The target here is a domain annotated as the late embryogenesis abundant (LEA-2 subgroup) type, from a bacterium of the family Xanthomonadaceae. The binder is a minibinder of 83 residues. Everything that follows, the shapes of the complexes as well as the binding outcomes, is computed from modelled structures and not measured, so each result is a prediction.

Target sequence: MKHALKLSLAATALALLAACGTGAKRVSPPSAAIQQLTVQANGDWTVDLRLHNFSSVSMRFDSVRLEVSVDEHTAGTLNATPAISIGPTAADVVKVSLKPEGMARIAVADALAGRRSLSYRLQGKVSATPEGASKPREFKVDDRSQLNPAPGLEGVLR

Starting binder: QEERERRRREMKERRREELRRMFRMLERIKRRLQRRIRRIEEERRRGGGDGGPEAARALRFLLSLLRFVLEHMAEVLRRLLAQ

Computed backbone of the complex, before any changes:
């Protein structure tokens, strides 16, 4: 009886130590990408903004302020207060509207008309609060990629 | 003073060249849009099945984009002529 109790307590203590040693917390800068750009009939854009949380904890995304450029033409600023939590190593999408500046509108029109790739750049700041933290953290974002006209979906680039 | 006037001339010429470049790009876009619109209109006339809703949506979008391009070409031309 006494030996079984000691073994049981030792096993419980070892399990607790293993649990404590596996909870390392890491906060990493997020990234942003355009999952989809839709040109509305009035010429405005709907941007499906994909935010990727690379941290090992959930992050609540408080605000986004990103300048959008397409083919190196400034289109304007994406402003949003998503107020969403994104789990560890996960991504989620926020829809943001934008009234694009003239040269950026032309660049997108060119890409859609010519069925060519459109290069883009997102740069600015994202504010997110790690799970368990009392204060938000600000991260600089500078991400580049390409979009292609979506076959069968007029006015859409992916 | 002479240098300041030279700089003003150079900036005006750069703005004109930028406008000409923009007009040429818009003209290329216009031609591509017109070709796509004609193709869709031809396919609808041949009665190739009932792709009507998707073809109608594509045509409406392409026409709205063409209108934007034409309006912007008119604006660029107006700026070039105001010089």
């Amino acid at each position: 009886m006494k030996h079984a109790l000691k073994l049981s307590l030792a096993a419980t203590a070892l399990a607790l130590l293993a649990a404590c040693g596996t909870g390392a917390k890491r906060v990493s800068p997020p990234s942003a990408a355009i999952q989809q750009l839709t040109v509305q009939a009035n010429g405005d854009w709907t941007v499906d903004l994909r935010l990727h949380n690379f941290s090992s904890v959930s992050m609540r995304f408080d605000s986004v302020r990103l300048e959008v450029s397409v083919d190196e033409h400034t289109a304007g600023t994406l402003n949003a207060t998503p107020a969403i939590s994104i789990g560890p190593t996960a991504a989620d999408v926020v829809k943001v509207s934008l009234k694009p500046e003239g040269m950026a509108r032309i660049a997108v029109a060119d890409a859609l008309a010519g069925r060519r790739s459109l290069s883009y750049r997102l740069q600015g700041k994202v504010s997110a609060t790690p799970e368990g933290a009392s204060k938000p953290r600000e991260f600089k974002v500078d991400d580049r990629s390409q979009l292609n006209p979506a076959p069968g979906l007029e006015g859409v680039l992916r | 003073q002479e240098e300041r006037e030279r700089r003003r001339r150079e900036m005006k010429e750069r703005r004109r060249e930028e406008l000409r470049r923009m007009f040429r790009m818009l003209e290329r876009i216009k031609r591509r849009l017109q070709r796509r619109i004609r193709r869709i209109e031809e396919e609808r006339r041949r009665g190739g099945g009932d792709g009507g809703p998707e073809a109608a949506r594509a045509l409406r979008f392409l026409l709205s984009l063409l209108r934007f391009v034409l309006e912007h070409m008119a604006e660029v031309l107006r700026r070039l002529l105001a010089q």

The starting design is two long helices joined by a glycine-rich loop, and both helices touch the target. The centre of the site is a target helix running from about Gly102 to Ala113. Its exposed side offers Met103 and Ile106, then Ala109 and Asp110, then Leu112 and Ala113. Beside it lie a strand and loop around Val39 to Gly43 and another loop at Glu154 and Gly155.

The binder's first helix lays Met22, Met25, Leu26 and Ile29 along the target helix. Further on, Arg32 forms a salt bridge with the target's Asp110, and Arg36 forms one with Glu154. The second helix adds Ala58, Phe61, Leu65, Phe68 and His72. In each round, one or two replacements are made in the best design so far, the incumbent, and the result is compared with it.

The first round tries F68Q. Binder Phe68 sits on the second helix, against the target's Arg105 and Ile106. Glutamine keeps a fair length of side chain but swaps an aromatic ring for a polar amide. The variant is a poorer predicted binder, and the starting design stays the incumbent. The model no longer settles on a confident placement, so there are no new contacts to read. A likely reason is that an amide is a weaker partner than a ring for the greasy side chain of Ile106.

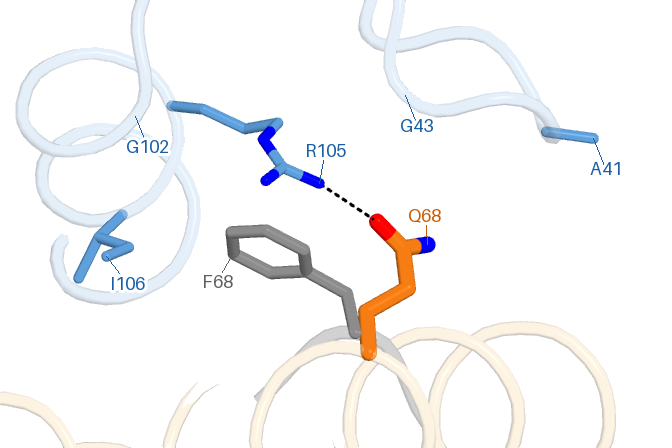
F68Q in close-up, with the old side chain gray, the new one orange and target residues Gly102, Arg105 and Ile106 among those in blue. Only one of the repeated predictions is pictured each time, with dashes for its possible hydrogen bonds; a bond that most other predictions lack is treated as absent in the text.

The same position is tested again with F68L, which keeps the side chain greasy but removes the ring. What is lost, if anything, is the flat aromatic surface that Phe68 lays on Arg105 and Ile106. This replacement, too, is expected to hurt, and the incumbent is unchanged. Again the binder has no dependable placement. Since leucine is hydrophobic, greasiness alone does not seem to be enough here; the size or shape of the ring probably matters.

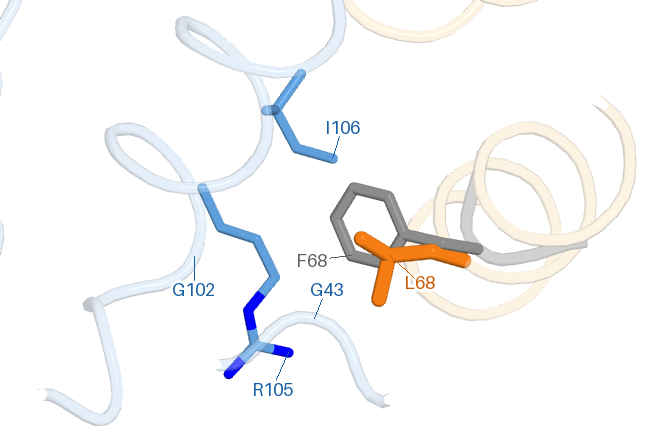
F68L in close-up, with target residues Gly102, Arg105 and Ile106.

Next come two replacements together, L33I + L65K. In the incumbent, Leu33 on the first helix rests on the target's Ala113, and Leu65 on the second helix rests on Ala109. One change is a subtle reshaping; the other puts a long, positively charged chain where a greasy one was. The pair makes a far poorer predicted binder and is dropped. Neither new residue can be placed with confidence. The lysine is the more drastic change, since a charge beside a small nonpolar alanine gains little, but this round cannot separate the two.

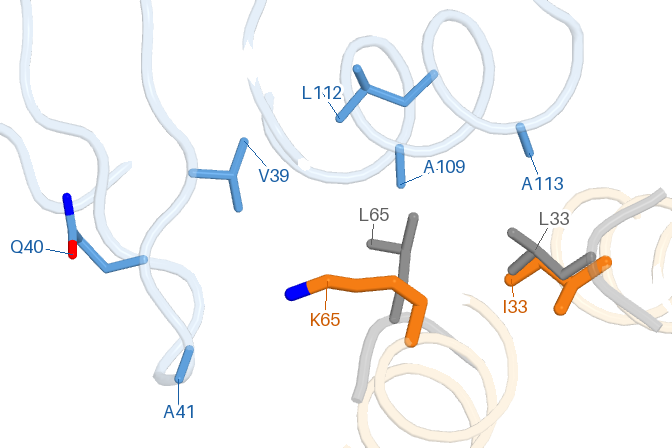
L33I + L65K in close-up, with target residues Ala109, Leu112 and Ala113 among those drawn.

The following round changes the start of the second helix with A58Y + F61E. Ala58 is a small residue against the target's Glu154. Phe61 has a wider reach, touching Val39, Leu112, Glu154 and Gly155. The double variant is predicted to bind far less well, so the incumbent holds. The modelled interface loses its definition. One plausible factor is that a glutamate at 61 would bring negative charge towards the target's own Glu154, though the bulky tyrosine at 58 may be as much to blame.

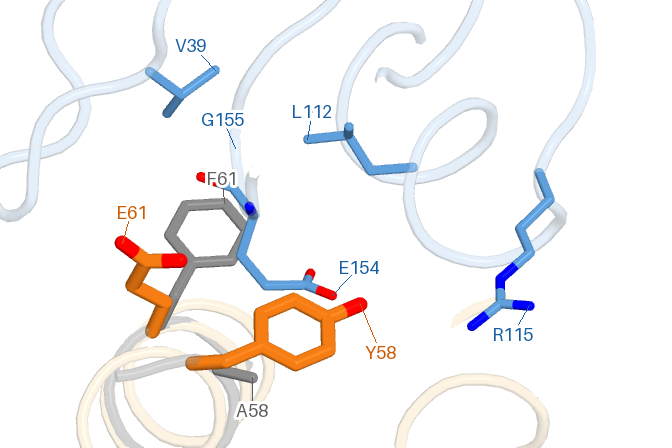
A58Y + F61E, laid onto the earlier design's pose, with target residues Val39, Leu112, Arg115, Glu154 and Gly155.

Attention moves to a charged residue with R36V. Arg36 has mixed surroundings: it forms a salt bridge with the target's Glu154 and its side chain hydrogen-bonds to the backbone of Leu112, yet it also sits near Arg115, which carries the same charge. Valine removes the good and the bad together. The result is a poorer predicted binder, and Arg36 stays. No confident arrangement replaces the old one. The simplest inference is that valine cannot make the salt bridge or the hydrogen bond, and that these outweigh the nearby like charge.

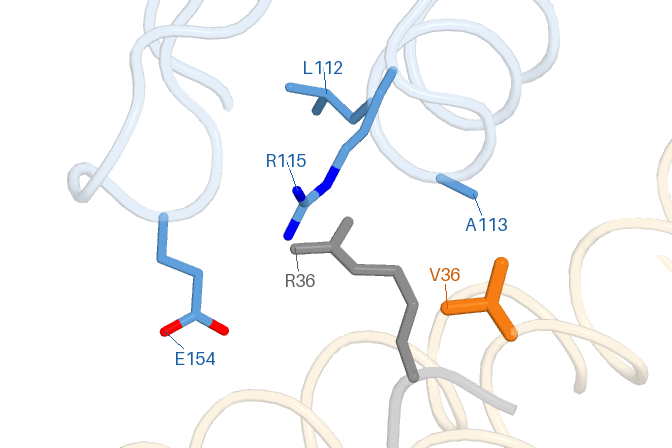
R36V in close-up, with target residues Leu112, Ala113, Arg115 and Glu154.

L26F + I29F enlarges two neighbours in the middle of the first helix. Leu26 lies on the target's Ile106, while Ile29 covers Ala109 and Asp110. Both replacements stay hydrophobic and add a ring. Together they are expected to hurt badly, and the incumbent survives. Neither phenylalanine has a trustworthy position in the model. Perhaps two rings are too bulky for this stretch, but the pair does not show which one causes the trouble.

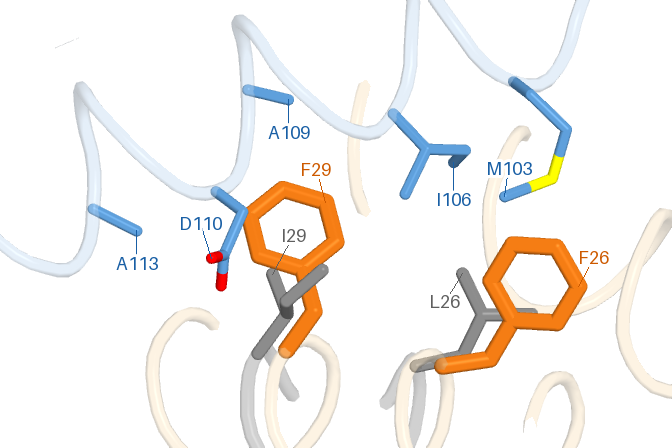
L26F + I29F in close-up, with target residues Met103, Ile106, Ala109, Asp110 and Ala113.

Another double follows, M22S + L62M. Met22 touches Met103 and Ile106 near one end of the site; Leu62, on the second helix, only grazes Glu154. The variant comes out level with the incumbent, which is kept. Ser22 makes no lasting contact, while Met62 now reaches Leu112. Elsewhere, Ile29 shifts from Ala109 to Ile106, and Arg36 loses its hydrogen bond to the Leu112 backbone. The gains and losses may roughly cancel, with the longer methionine offsetting the shorter serine.

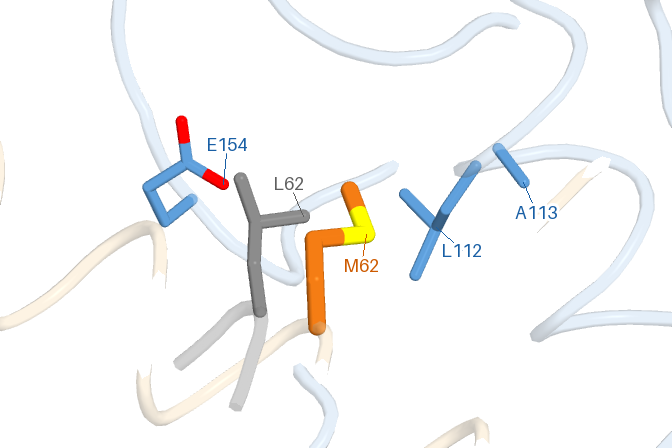
L62M in close-up, with target residues Leu112, Ala113 and Glu154.

M25E + R32H alters the polar pattern of the first helix. Met25 lies on the target's Ile106. Arg32 bridges to Asp110 and also covers Ala113 and Gly114. The outcome is a far poorer predicted binder, and both original residues remain. The pose is lost. A fair inference is that the pair handles Asp110 badly, adding a negative charge in its neighbourhood while taking away the arginine that paired with it.

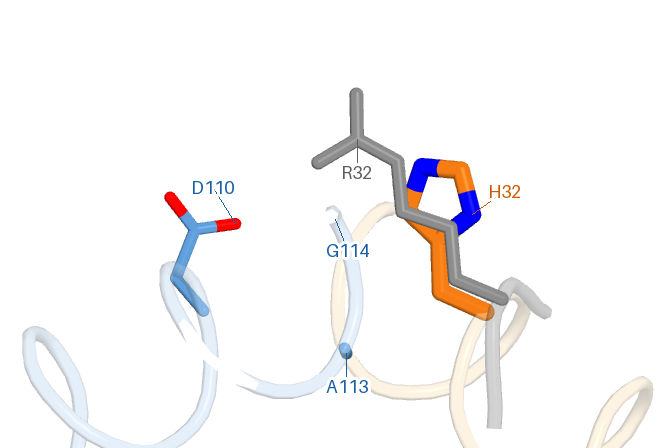
R32H in close-up, with target residues Asp110, Ala113 and Gly114.

L65Y returns to the second helix, this time alone. Leu65 meets the target at Ala109, a small residue in the middle of the target helix. Tyrosine is larger and aromatic, with a polar hydroxyl at its tip. This single replacement is expected to hurt a great deal, and the incumbent keeps its leucine. The model again offers no reliable contacts. Tyrosine is probably too large for the space leucine fills.

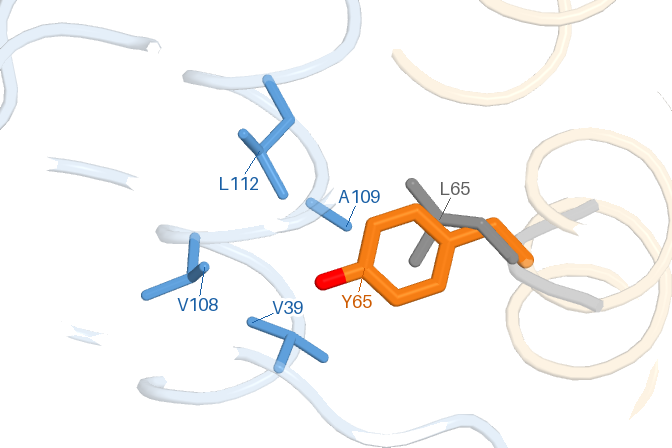
L65Y in close-up, with target residues Val39, Val108, Ala109 and Leu112.

Position 25 is now revisited with M25R. The incumbent's Met25 touches only Ile106, and arginine offers a long chain ending in a positive charge. This is a better predicted binder, and M25R is carried forward into a new incumbent. Arg25 still lies against Ile106 and adds a salt bridge with Asp110. The likely benefit is that one side chain serves both, its greasy stem on the isoleucine and its charge near the aspartate. Arg32 now also comes close to the target's Arg116, a like charge.

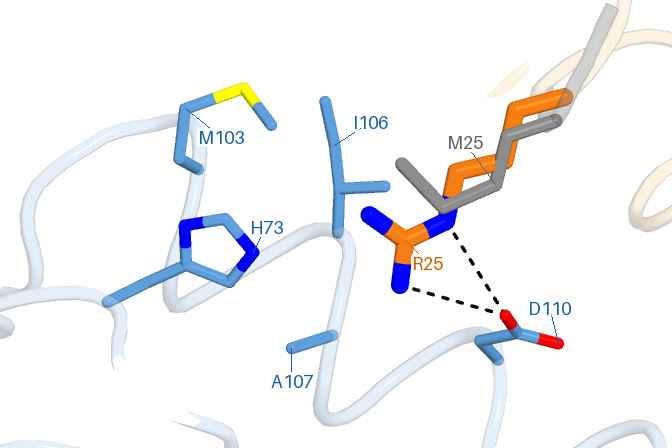
M25R in close-up, with target residues Met103, Ile106, Ala107 and Asp110 among those drawn.

That makes R32E a natural one to guess at. Arg32 bridges to Asp110 and touches Ala113, but sits near Arg116. Glutamate reverses the charge, so each of these relationships should flip. The variant is a better predicted binder again, and R32E joins M25R in the incumbent. Glu32 forms a salt bridge with Arg116, hydrogen-bonds to the backbone of Gly114 and keeps its contact with Ala113. It does now sit near the like-charged Asp110. With Arg25 already pairing with that aspartate, the exchange probably costs less than it gains.

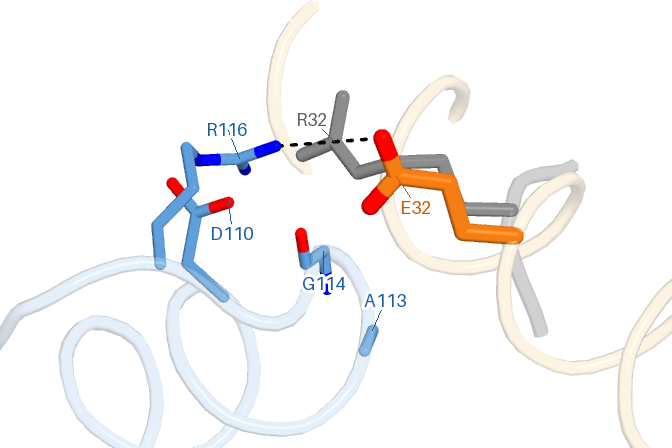
R32E in close-up, with target residues Asp110, Ala113, Gly114 and Arg116.

R25H + E32Y then challenges both of these residues. Arg25 is bridged to Asp110, and Glu32 to Arg116. The histidine is shorter and often uncharged, and the tyrosine is neutral and bulky. The pair is predicted to be far poorer, so Arg25 and Glu32 stay. No confident interface remains. Losing two full charges that each have an opposite partner is a reasonable explanation, though the two losses cannot be weighed separately.

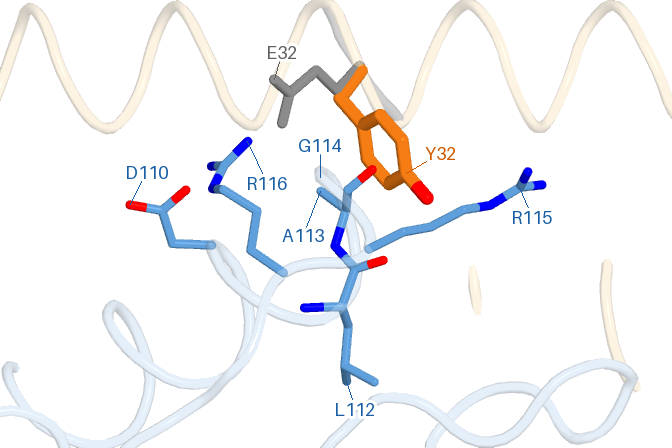
E32Y, laid onto the earlier design's pose, with target residues Asp110, Leu112, Ala113, Gly114, Arg115 and Arg116.

R39E + F61I pairs a charge reversal with a trimmed side chain. Arg39 sits near the target's Arg115 with the same charge. Phe61 touches Val39, Leu112, Glu154 and Gly155. The double variant is a better predicted binder and becomes the incumbent. Glu39 is only at the edge of contact with Arg115, while Ile61 turns to Gln40 and Ala41, and Phe68 gains Gly102. Arg36 gives up its hydrogen bond to the Leu112 backbone. Easing the repulsion at Arg115 is one possible reason, but the credit belongs to the pair.

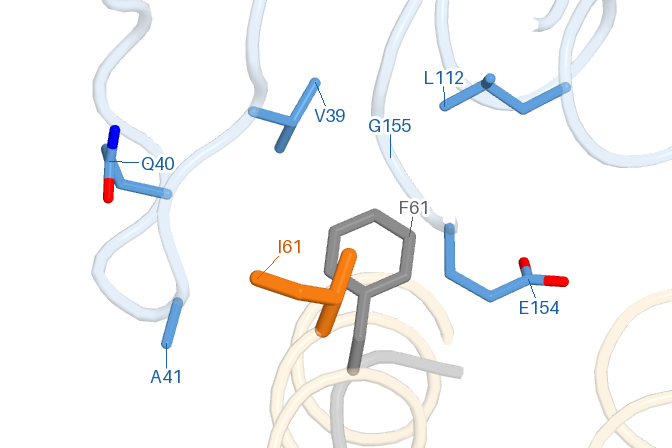
F61I in close-up, with target residues Val39, Gln40, Ala41, Leu112, Glu154 and Gly155.

E10D + L33I is a gentle test. Glu10 makes no lasting contact with the target, and Leu33 rests on Ala113. Both replacements preserve the chemical character of the originals. The prediction barely moves, and the incumbent is retained. Asp10 remains out of contact and Ile33 loses its steady touch on Ala113. That contact may therefore contribute little by itself.

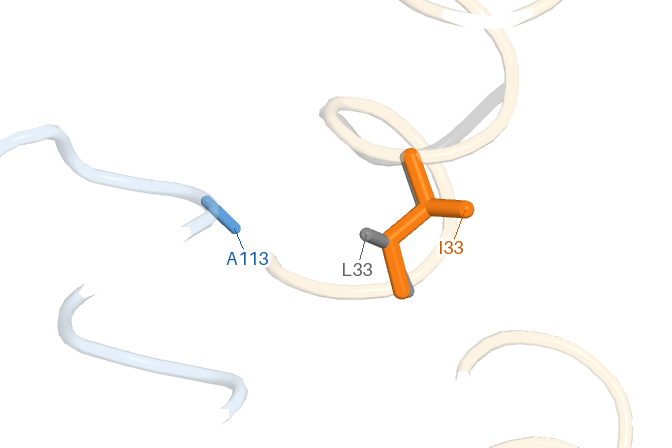
L33I in close-up, with target residue Ala113.

K30A + I61F brings back the phenylalanine at 61. Lys30 has no steady contact with the target; Ile61 touches Gln40 and Ala41. The variant is a poorer predicted binder, so Lys30 and Ile61 stay. Phe61 recovers its old contacts with Val39, Leu112, Glu154 and Gly155, yet Ser64 loses Ala41 and Phe68 loses Gly102. The wider ring may disturb its neighbours on the second helix, although K30A could also contribute.

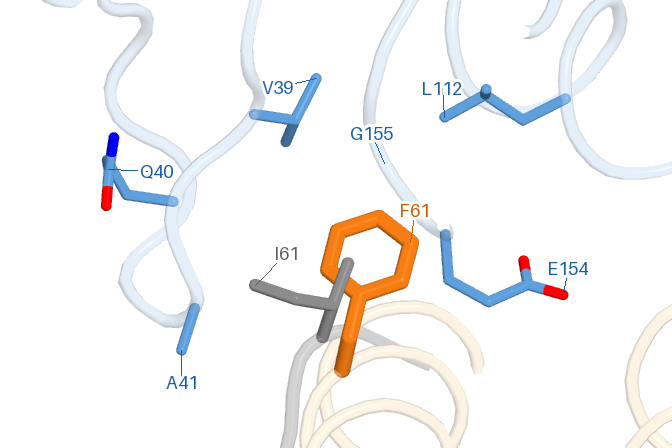
I61F in close-up, with target residues Val39, Gln40, Ala41, Leu112, Glu154 and Gly155.

L26Y + F68Y puts tyrosine at two hydrophobic positions. Leu26 touches Ile106, and Phe68 covers Gly102, Arg105 and Ile106. Together the tyrosines are expected to hurt, and the incumbent stands. Curiously, both keep those same contacts; the visible losses are Met22 on Met103 and Ile61 on Gln40. The added hydroxyls may sit poorly in greasy surroundings, but the contacts alone do not settle it.

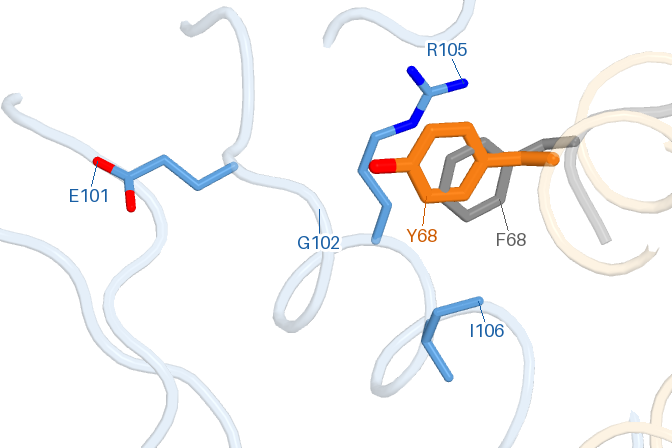
F68Y in close-up, with target residues Glu101, Gly102, Arg105 and Ile106.

The best design overall is therefore the one carrying M25R + R32E + R39E + F61I, a far better predicted binder than the starting point.

Final binder: QEERERRRREMKERRREELRRMFRRLERIKRELQRRIREIEEERRRGGGDGGPEAARALRILLSLLRFVLEHMAEVLRRLLAQ

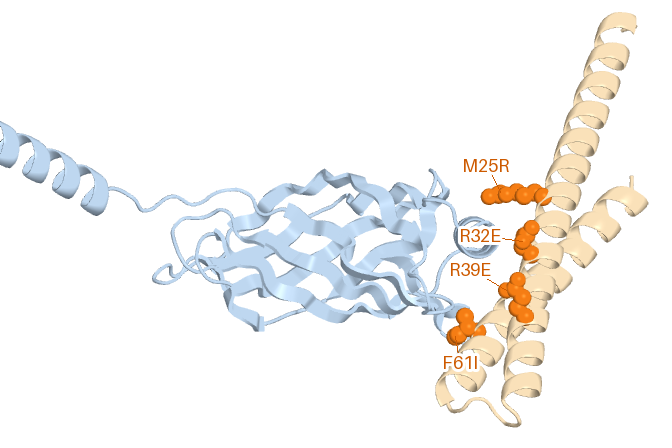
The whole final complex, with the target pale blue, the binder pale orange and the side chains that differ from the start shown as orange spheres.

What does this target want from a binder? The predictions favor a greasy core with well-matched charges around it. At 68, phenylalanine over Gly102, Arg105 and Ile106 is the best choice tried: glutamine and leucine are each poorer alone, and tyrosine is poorer alongside L26Y. Position 65 favors leucine over tyrosine, and probably over lysine, even though the final model shows no direct contact there. Leu26 and Ile29 suit the middle of the target helix, where paired phenylalanines do badly.

Charge placement matters as much. Position 25 favors a long, positive arginine that can reach Asp110, and position 32 favors glutamate over arginine once Arg25 is in place, within reach of Arg116. Arg36 is worth keeping for its salt bridge with Glu154. At 61, isoleucine looks preferable to phenylalanine, and at 39 glutamate looks preferable to arginine, but both readings come from paired replacements. Positions 22 and 33 seem more forgiving, with the same caution.

The things to avoid are oversized rings against the small alanines, polar groups in place of the greasy contacts on Ile106, and charges removed from their partners or set beside their own kind without compensation.